The target is an ArsR family transcriptional regulator from Epsilonproteobacteria.

Target sequence (possibly a single domain): MDINKKVLLLAIYKKEPQEALLDVITMLEGSHLFTRKEGKKLLKELKEEDLINAAGLTVKGMVLAKNIEEEFKL

Starting nanobody, numbered sequentially: EVQLVESGGGLVQPGRSLTLSCAASGFTSSILLMGWYRQAPGKQRELVAAIAKRGIYYADSVKGRFTISRDNAKNSIYLQMNSLRPEDTALYYCAALAVEGGPLVLYWGQGTQVTVSS

The predicted pose of the binder on its target:
């Protein structure tokens, strides 16, 4: 999995309850991680892989995000 | 206060080497990822290299030439840049991804300039 995709999934896992997925994209775009177009493409990929849906993270997405956090945690 | 302080930039000839350093301080929670990004004039900031507990990531354009490393005891990362090319010219930023009581926060340093020119 691409590192920017890992960061996006983890950011979604850590988002505030009131934030939408596009708010996370806007924050990461503003932080120079990727362009808005790149962020939207990554969201589409996460949906196609059943990691997120309309309600947020799926069970599969949550498990993967926890594993990514452990992989990263310095 | 969280700080990332870069050093080691400069003007070098093509084919030469530089080592960049970044010291992290003031973090009260876990750092998940540290890395180097670069931005050339008129271009988007792009990932160069990142280091996690389990994994090291490189942009394709620098693989085999650049090496990222971390000194766990000092909360510092380094970028060894070998075989430098004019297209490596950019402002190089240290970045840290951390958890701050809930959401992720991405921290940036001030940047250190690398110029590769004859």
């Amino acid at each position: 999995m691409d590192i920017n995709k890992k960061v996006l999934l983890l950011a979604i896992y850590k988002k505030e309850p009131q934030e939408a997925l596009l708010d996370v994209i806007t924050m990461l775009e503003g932080s120079h991680l990727f362009t808005r177009k790149e962020g939207k493409k990554l969201l589409k990929e996460l949906k196609e892989e059943d990691l997120i849906n309309a309600a947020g993270l799926t069970v599969k997405g949550m498990v993967l995000a926890k594993n990514i956090e452990e992989e990263f945690k310095l | 206060e969280v700080q990332l302080v870069e050093s080691g930039g400069g003007l070098v000839q093509p084919g030469r080497s530089l080592t960049l350093s970044c010291a992290a301080s003031g973090f009260t929670s876990s750092i998940l990822l540290m890395g180097w990004y670069r931005q050339a004039p008129g271009k988007q900031r792009e990932l160069v290299a990142a280091i996690a507990k389990r994994g090291i990531y490189y942009a394709d354009s620098v693989k085999g030439r650049f090496t990222i490393s971390r000194d766990n005891a000092k909360n510092s990362i380094y970028l060894q840049m070998n075989s430098l090319r004019p297209e490596d010219t950019a402002l190089y930023y240290c970045a840290a991804l951390a958890v701050e009581g809930g959401p992720l926060v991405l921290y940036w340093g001030q940047g250190t300039q690398v110029t590769v020119s004859s």

All structures and binding outcomes described here were predicted by computation, and none was measured in an assay.

## Candidate 1

The binder substitutions Ile31Val and Leu33Ala, both in CDR1, were predicted to be strongly deleterious. Ile31 had lain against target Leu74 with a backbone hydrogen bond, and binder Leu33 had touched target Ile3. No reliable pose emerged to explain the loss, and the starting design remained the current lead.

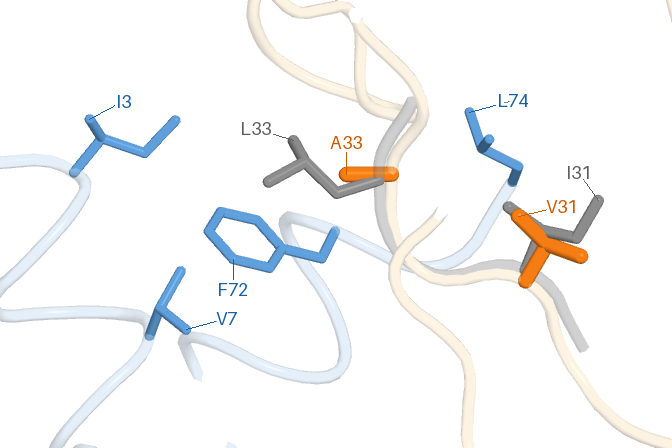
Ile31Val and Leu33Ala near target Ile3 and Leu74, with old side chains gray, new ones orange and target residues blue. Each close-up shows one of several predicted models, with close polar atoms joined by dashes; the text counts only contacts that most of the models share.

## Candidate 2

With Lys53His in CDR2 and Leu104Phe in CDR3, predicted binding was greatly reduced. His53 lacked lysine's salt bridge to target Glu70 and its hydrogen bonds to the target backbone at Glu70 and Glu71. Phe104 kept leucine's contacts and added target Val7, so position 53 seemed the likelier cause.

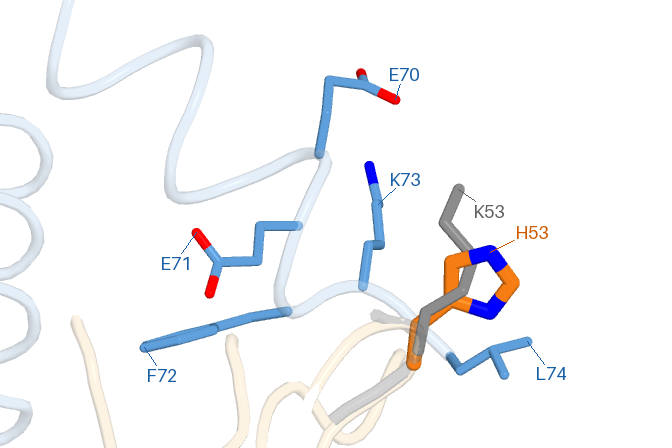
Lys53His beside target Glu70 through Leu74.

## Candidate 3

Ile51Val in CDR2 and Leu104Ile were predicted to be neutral and were not kept. Either residue at 51 only grazed target Leu74. Ile104 still met target Ala11 and Lys14 but left Leu10, suggesting that this contact was dispensable.

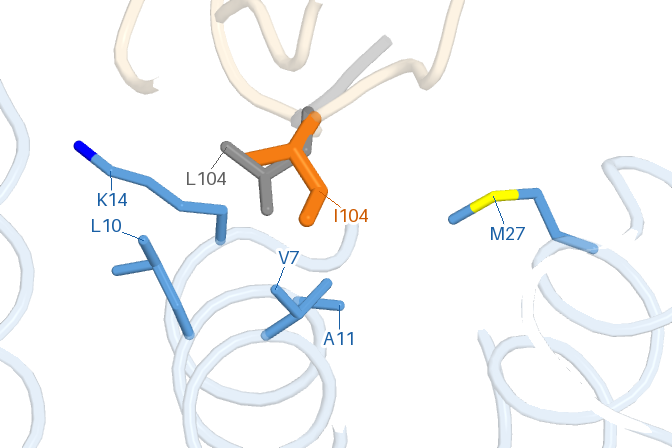
Leu104Ile with target Leu10, Ala11 and Lys14.

## Candidate 4

Ile31Phe with Leu104Ala was expected to hurt. The bulkier Phe31 lost the backbone bond and most contact with target Leu74, while the small Ala104 reached only target Ala11. Either loss of hydrophobic packing could have contributed.

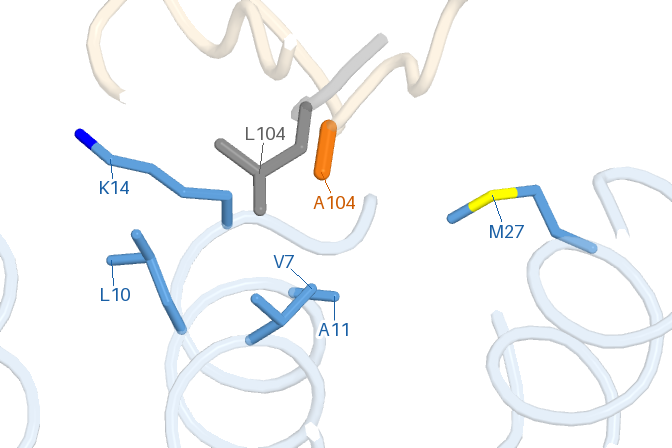
Leu104Ala facing target Leu10, Ala11 and Lys14.

## Candidate 5

Ala52Thr in CDR2 and Pro103Arg in CDR3 were predicted to be beneficial, and this candidate became the current lead. Thr52 rested on target Phe72, as alanine had. Where proline had hardly reached the target, Arg103 formed salt bridges with target Glu16 and Glu19 and hydrogen-bonded to the backbone of target Lys14. A long cationic side chain plausibly suited this acidic loop, although neither substitution was tested alone.

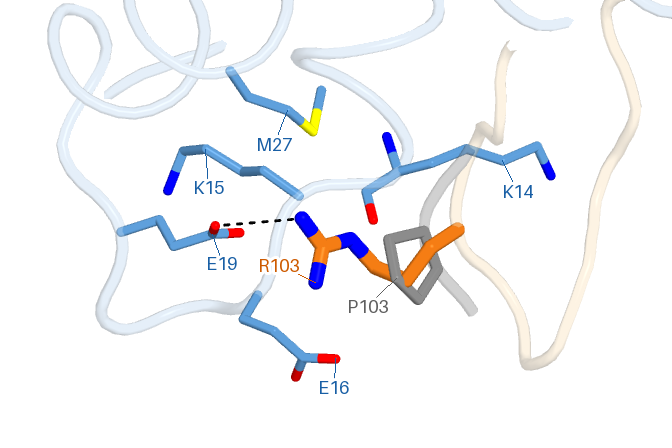
Pro103Arg with target Lys14, Glu16 and Glu19.

## Candidate 6

Lys53Arg and Val99Asp left predicted binding essentially unchanged, so the current lead stood. Arg53 made a salt bridge with target Glu70 and further backbone bonds. In CDR3, Asp99 replaced packing on target Lys14 with a salt bridge but approached target Glu69, where repulsion may have offset the gains.

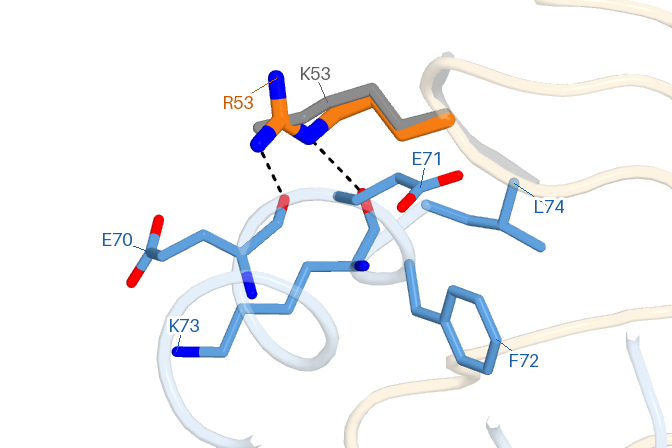
Lys53Arg alongside target Glu70 through Leu74.

## Candidate 7

Tyr57Trp in CDR2 and Gly102Glu in CDR3 were predicted to be harmful. Tryptophan stayed against target Ile3 but lost tyrosine's hydrogen bonds to target Lys6 and Glu71. Position 102 only brushed target Lys14 before and after, pointing tentatively to the missing hydroxyl.

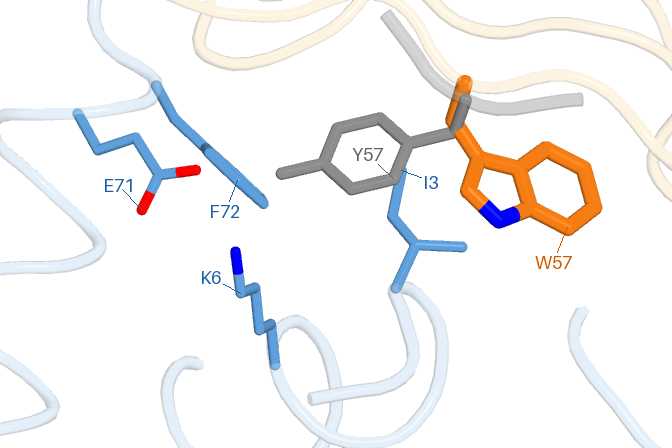
Tyr57Trp among target Ile3, Lys6, Glu71 and Phe72.

## Candidate 8

Leu32Trp in CDR1, paired with Tyr57Arg, was expected to hurt badly. Trp32 spread beyond leucine's partners, target Phe72 and Lys73, to Leu10, Lys14 and Glu69, yet the binder lost backbone bonds to target Phe72 and Leu74. Arg57 gave up tyrosine's hydrogen bonds and put positive charge near target Lys6. Both crowding and repulsion were plausible.

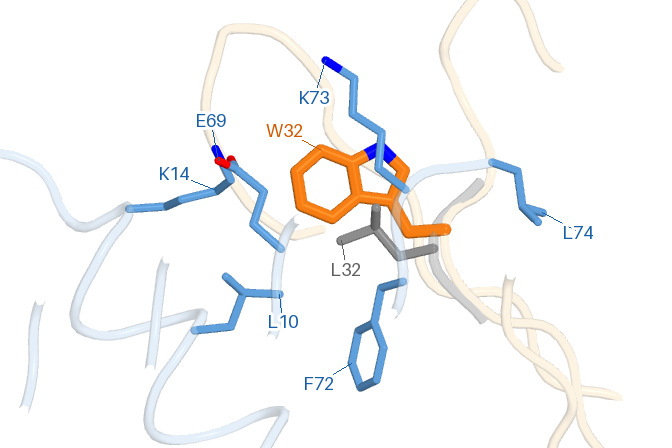
Leu32Trp with target Leu10, Lys14, Glu69, Phe72 and Lys73.

## Candidate 9

After Leu32Asn and the CDR3 substitution Leu106Thr, predicted binding was sharply reduced. The polar Asn32 lost target Lys73, and binder Lys53 and Arg54 lost their backbone bonds to target Phe72 and Glu71. Thr106 retained target Ser31 and Leu33. Leucine at 32 may therefore have helped align the neighbouring backbones.

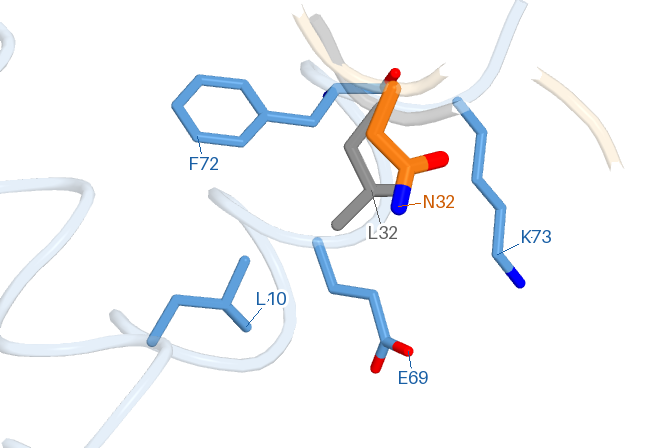
Leu32Asn near target Phe72 and Lys73.

## Candidate 10

Ile31Val and Leu106Ala improved predicted binding, and both were carried into the current lead. Val31 preserved the packing and backbone bond with target Leu74. Ala106 left target Ser31 but kept target Leu33, which binder Leu97 and Trp108 now also reached. The smaller side chain may have let these neighbours settle closer, though its effect could not be separated from that of Val31.

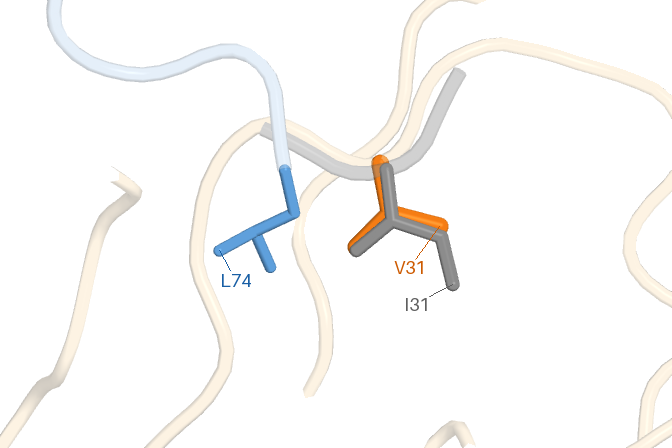
Ile31Val beside target Leu74.

## Candidate 11

Gly102Glu with Leu104Tyr was predicted to be very harmful. Glu102 stayed peripheral. Tyr104 traded target Ala11 for Leu10, Lys14 and a hydrogen bond to Glu69, while binder Leu97, Val99 and Arg103 each lost packing. The large ring may have displaced CDR3.

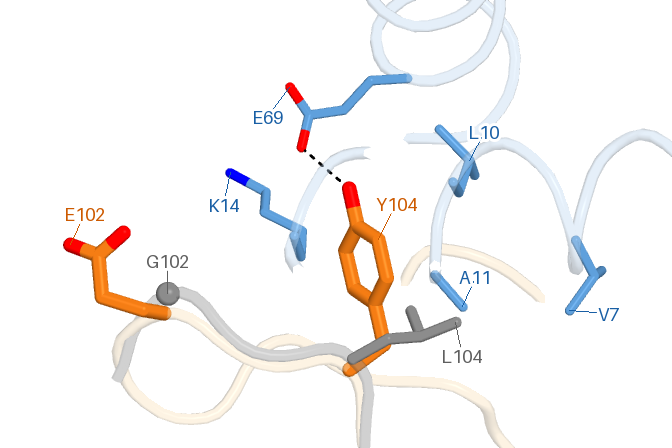
Leu104Tyr and Gly102Glu with target Leu10, Ala11, Lys14 and Glu69.

## Candidate 12

Leu97Ile and Gly102Glu, both in CDR3, were predicted to be harmless but were not adopted. Ile97 preserved the hydrophobic contacts with target Val7 and Leu33, and Glu102 again scarcely met target Lys14. This tolerance suggested that the partners of Gly102Glu had driven the losses in candidates 7 and 11.

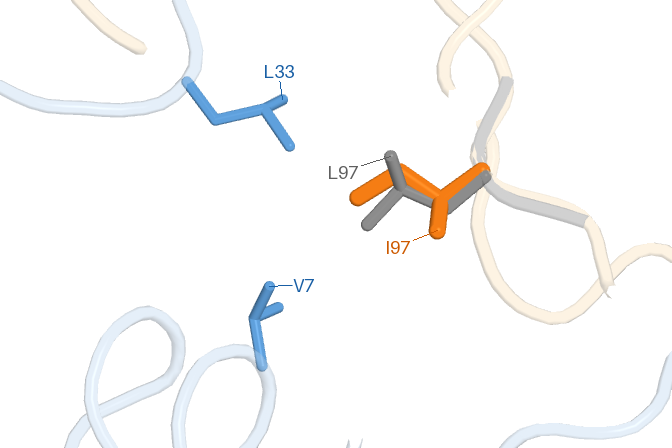
Leu97Ile with target Val7 and Leu33.

## Candidate 13

Combining Ser30Glu in CDR1 with Leu97Thr reduced predicted binding. Glu30 gained a salt bridge to target Lys73 but sat near the like-charged target Glu69. The smaller, polar Thr97 lost target Val7 and only skimmed target Leu33. Repulsion or lost packing may have outweighed the new ion pair.

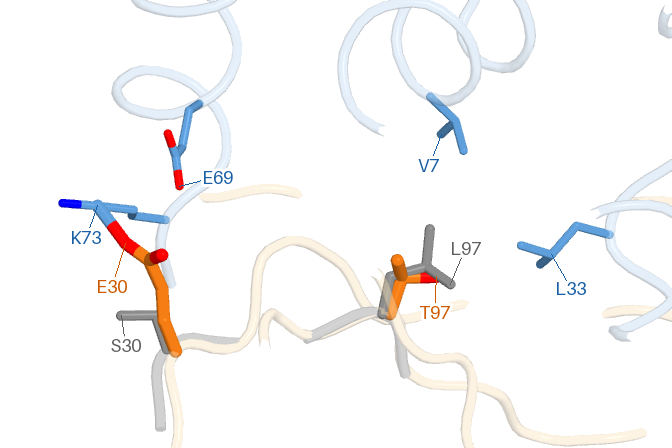
Ser30Glu and Leu97Thr with target Val7, Leu33, Glu69 and Lys73.

## Candidate 14

Leu104Trp and Ala106Trp were predicted to be severely deleterious. The replaced residues had nestled against target Ala11 and Leu33, respectively. Tryptophans may have been too large there, but the complex could not be modelled with confidence.

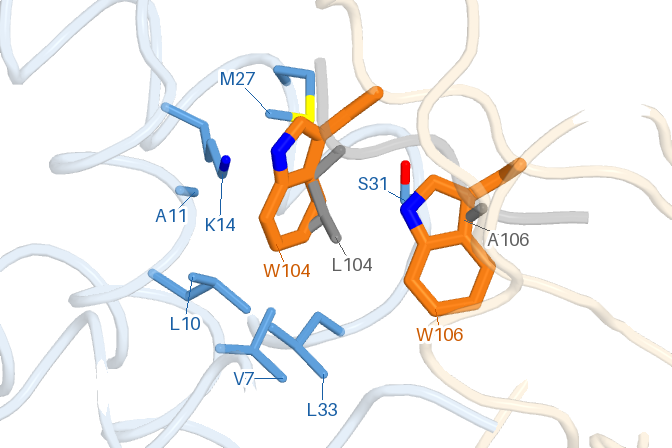
Leu104Trp and Ala106Trp near target Ala11, Ser31 and Leu33.

## Candidate 15

Tyr57Val plus Gly102Asn was expected to hurt. Val57 maintained contact with target Ile3 but could not hydrogen-bond to target Lys6, and Asn102 remained at the fringe of target Lys14. Hydrophobic contact alone again appeared insufficient at position 57.

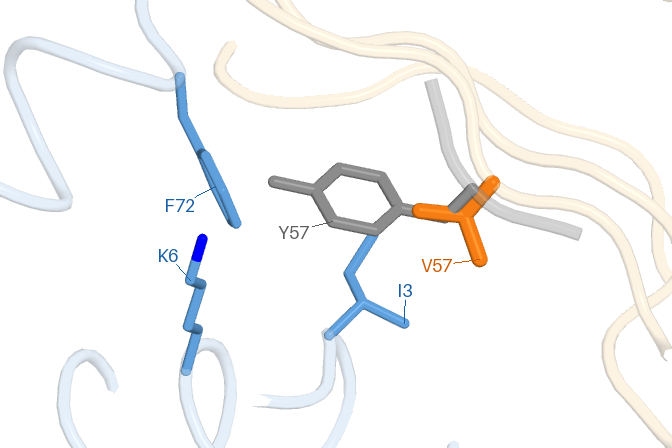
Tyr57Val with target Ile3, Lys6 and Phe72.

## Candidate 16

For Thr52Tyr and Arg103Phe, predicted binding was reduced. Phe103 still lay against target Glu16 but lacked the salt bridges to it and target Glu19. Tyr52 reached target Glu71 as well as Phe72, while binder Leu33 lost target Ile3 and binder Tyr57 lost its bond to target Lys6. Missing charge, added bulk or both could have been responsible.

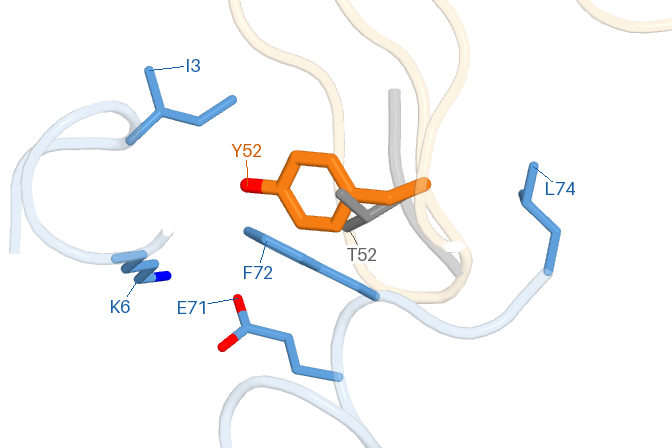
Thr52Tyr among target Ile3, Lys6, Glu71 and Phe72.

## Candidate 17

Leu32Phe together with Lys53Phe was predicted to be highly harmful. Phe32 exchanged target Lys73 for Leu10 and Leu74, and Phe53 lost the hydrogen bonds to target Glu70 and Phe72. Backbone bonds from binder Val31 and Arg54 also disappeared, suggesting that the rings disrupted pairing with the target's C-terminus.

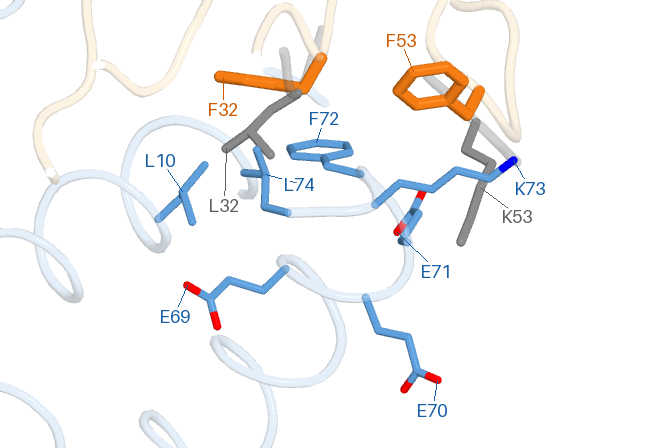
Lys53Phe and Leu32Phe with target Leu10 and Glu69 through Leu74.

## Candidate 18

Lys53Asn and Arg103Ile greatly reduced predicted binding. They removed positive charges that had sat near target Glu70 and near target Glu16 and Glu19. Weaker electrostatic attraction was a reasonable inference, but no dependable pose was available to support it.

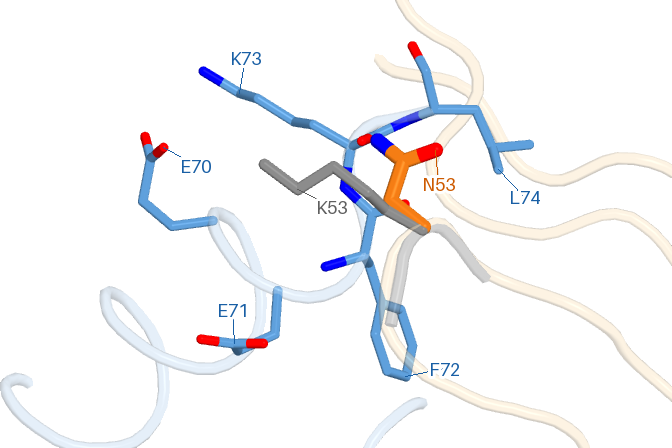
Lys53Asn, laid onto the earlier design's pose, beside target Glu70 through Leu74.

## Candidate 19

Leu33Ala with Lys53Arg was predicted to be neutral, leaving the current lead in place. Ala33 lost target Ile3, while Arg53 kept lysine's hydrogen bonds, added another to the backbone of target Lys73 and reached target Leu74. The effects may have cancelled. Both substitutions of candidate 1 had now been tolerated in other settings, so its large loss remained unexplained.

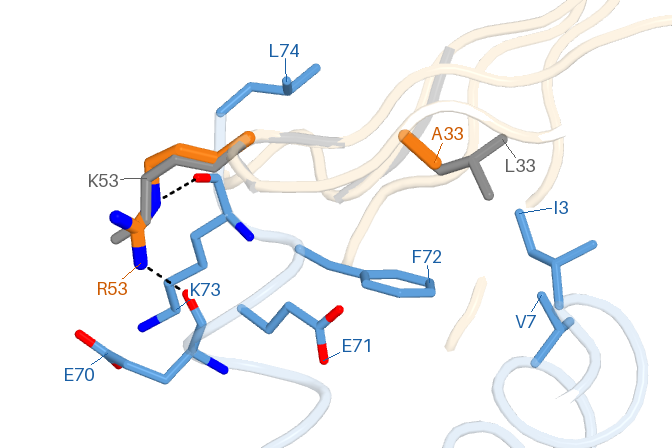
Lys53Arg and Leu33Ala with target Ile3, Val7 and Glu70 through Leu74.

## Final design and target preferences

Candidate 10 was the best overall. It carried Ile31Val, Ala52Thr, Pro103Arg and Leu106Ala, its interface was modelled with confidence, and its predicted binding was greatly improved over the start.

Final sequence: EVQLVESGGGLVQPGRSLTLSCAASGFTSSVLLMGWYRQAPGKQRELVAAITKRGIYYADSVKGRFTISRDNAKNSIYLQMNSLRPEDTALYYCAALAVEGGRLVAYWGQGTQVTVSS

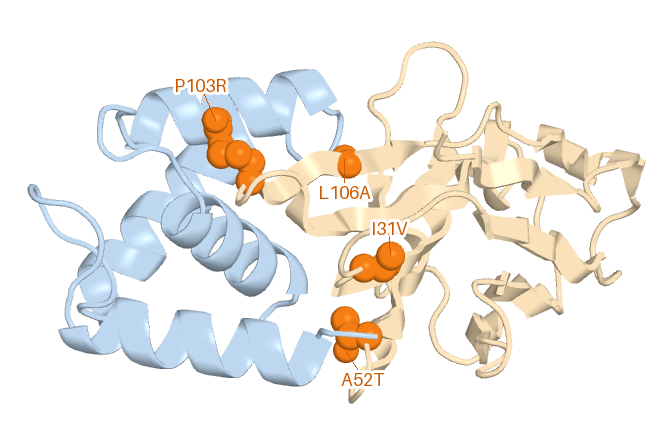
The final complex, with the target pale blue, the binder pale orange and side chains that differ from the start as orange spheres.

The predictions favored backbone pairing of binder positions 31, 53 and 54 with target Leu74, Phe72 and Glu71. Around it, they preferred valine or isoleucine at 31, leucine at 32, a small residue at 52 and lysine or arginine at 53. Position 57 did best with tyrosine, which both covered target Ile3 and hydrogen-bonded to target Lys6.

In CDR3, they favored arginine at 103 facing target Glu16 and Glu19, leucine or isoleucine at 97 and 104 against target Val7 and Ala11, and alanine at 106 beside target Leu33. They argued against aromatic residues at 31, 32 and 104, polar ones at 32 and 97, loss of positive charge at 53 or 103, and replacement of Tyr57. Because substitutions always came in pairs, these single-position preferences remained inferences.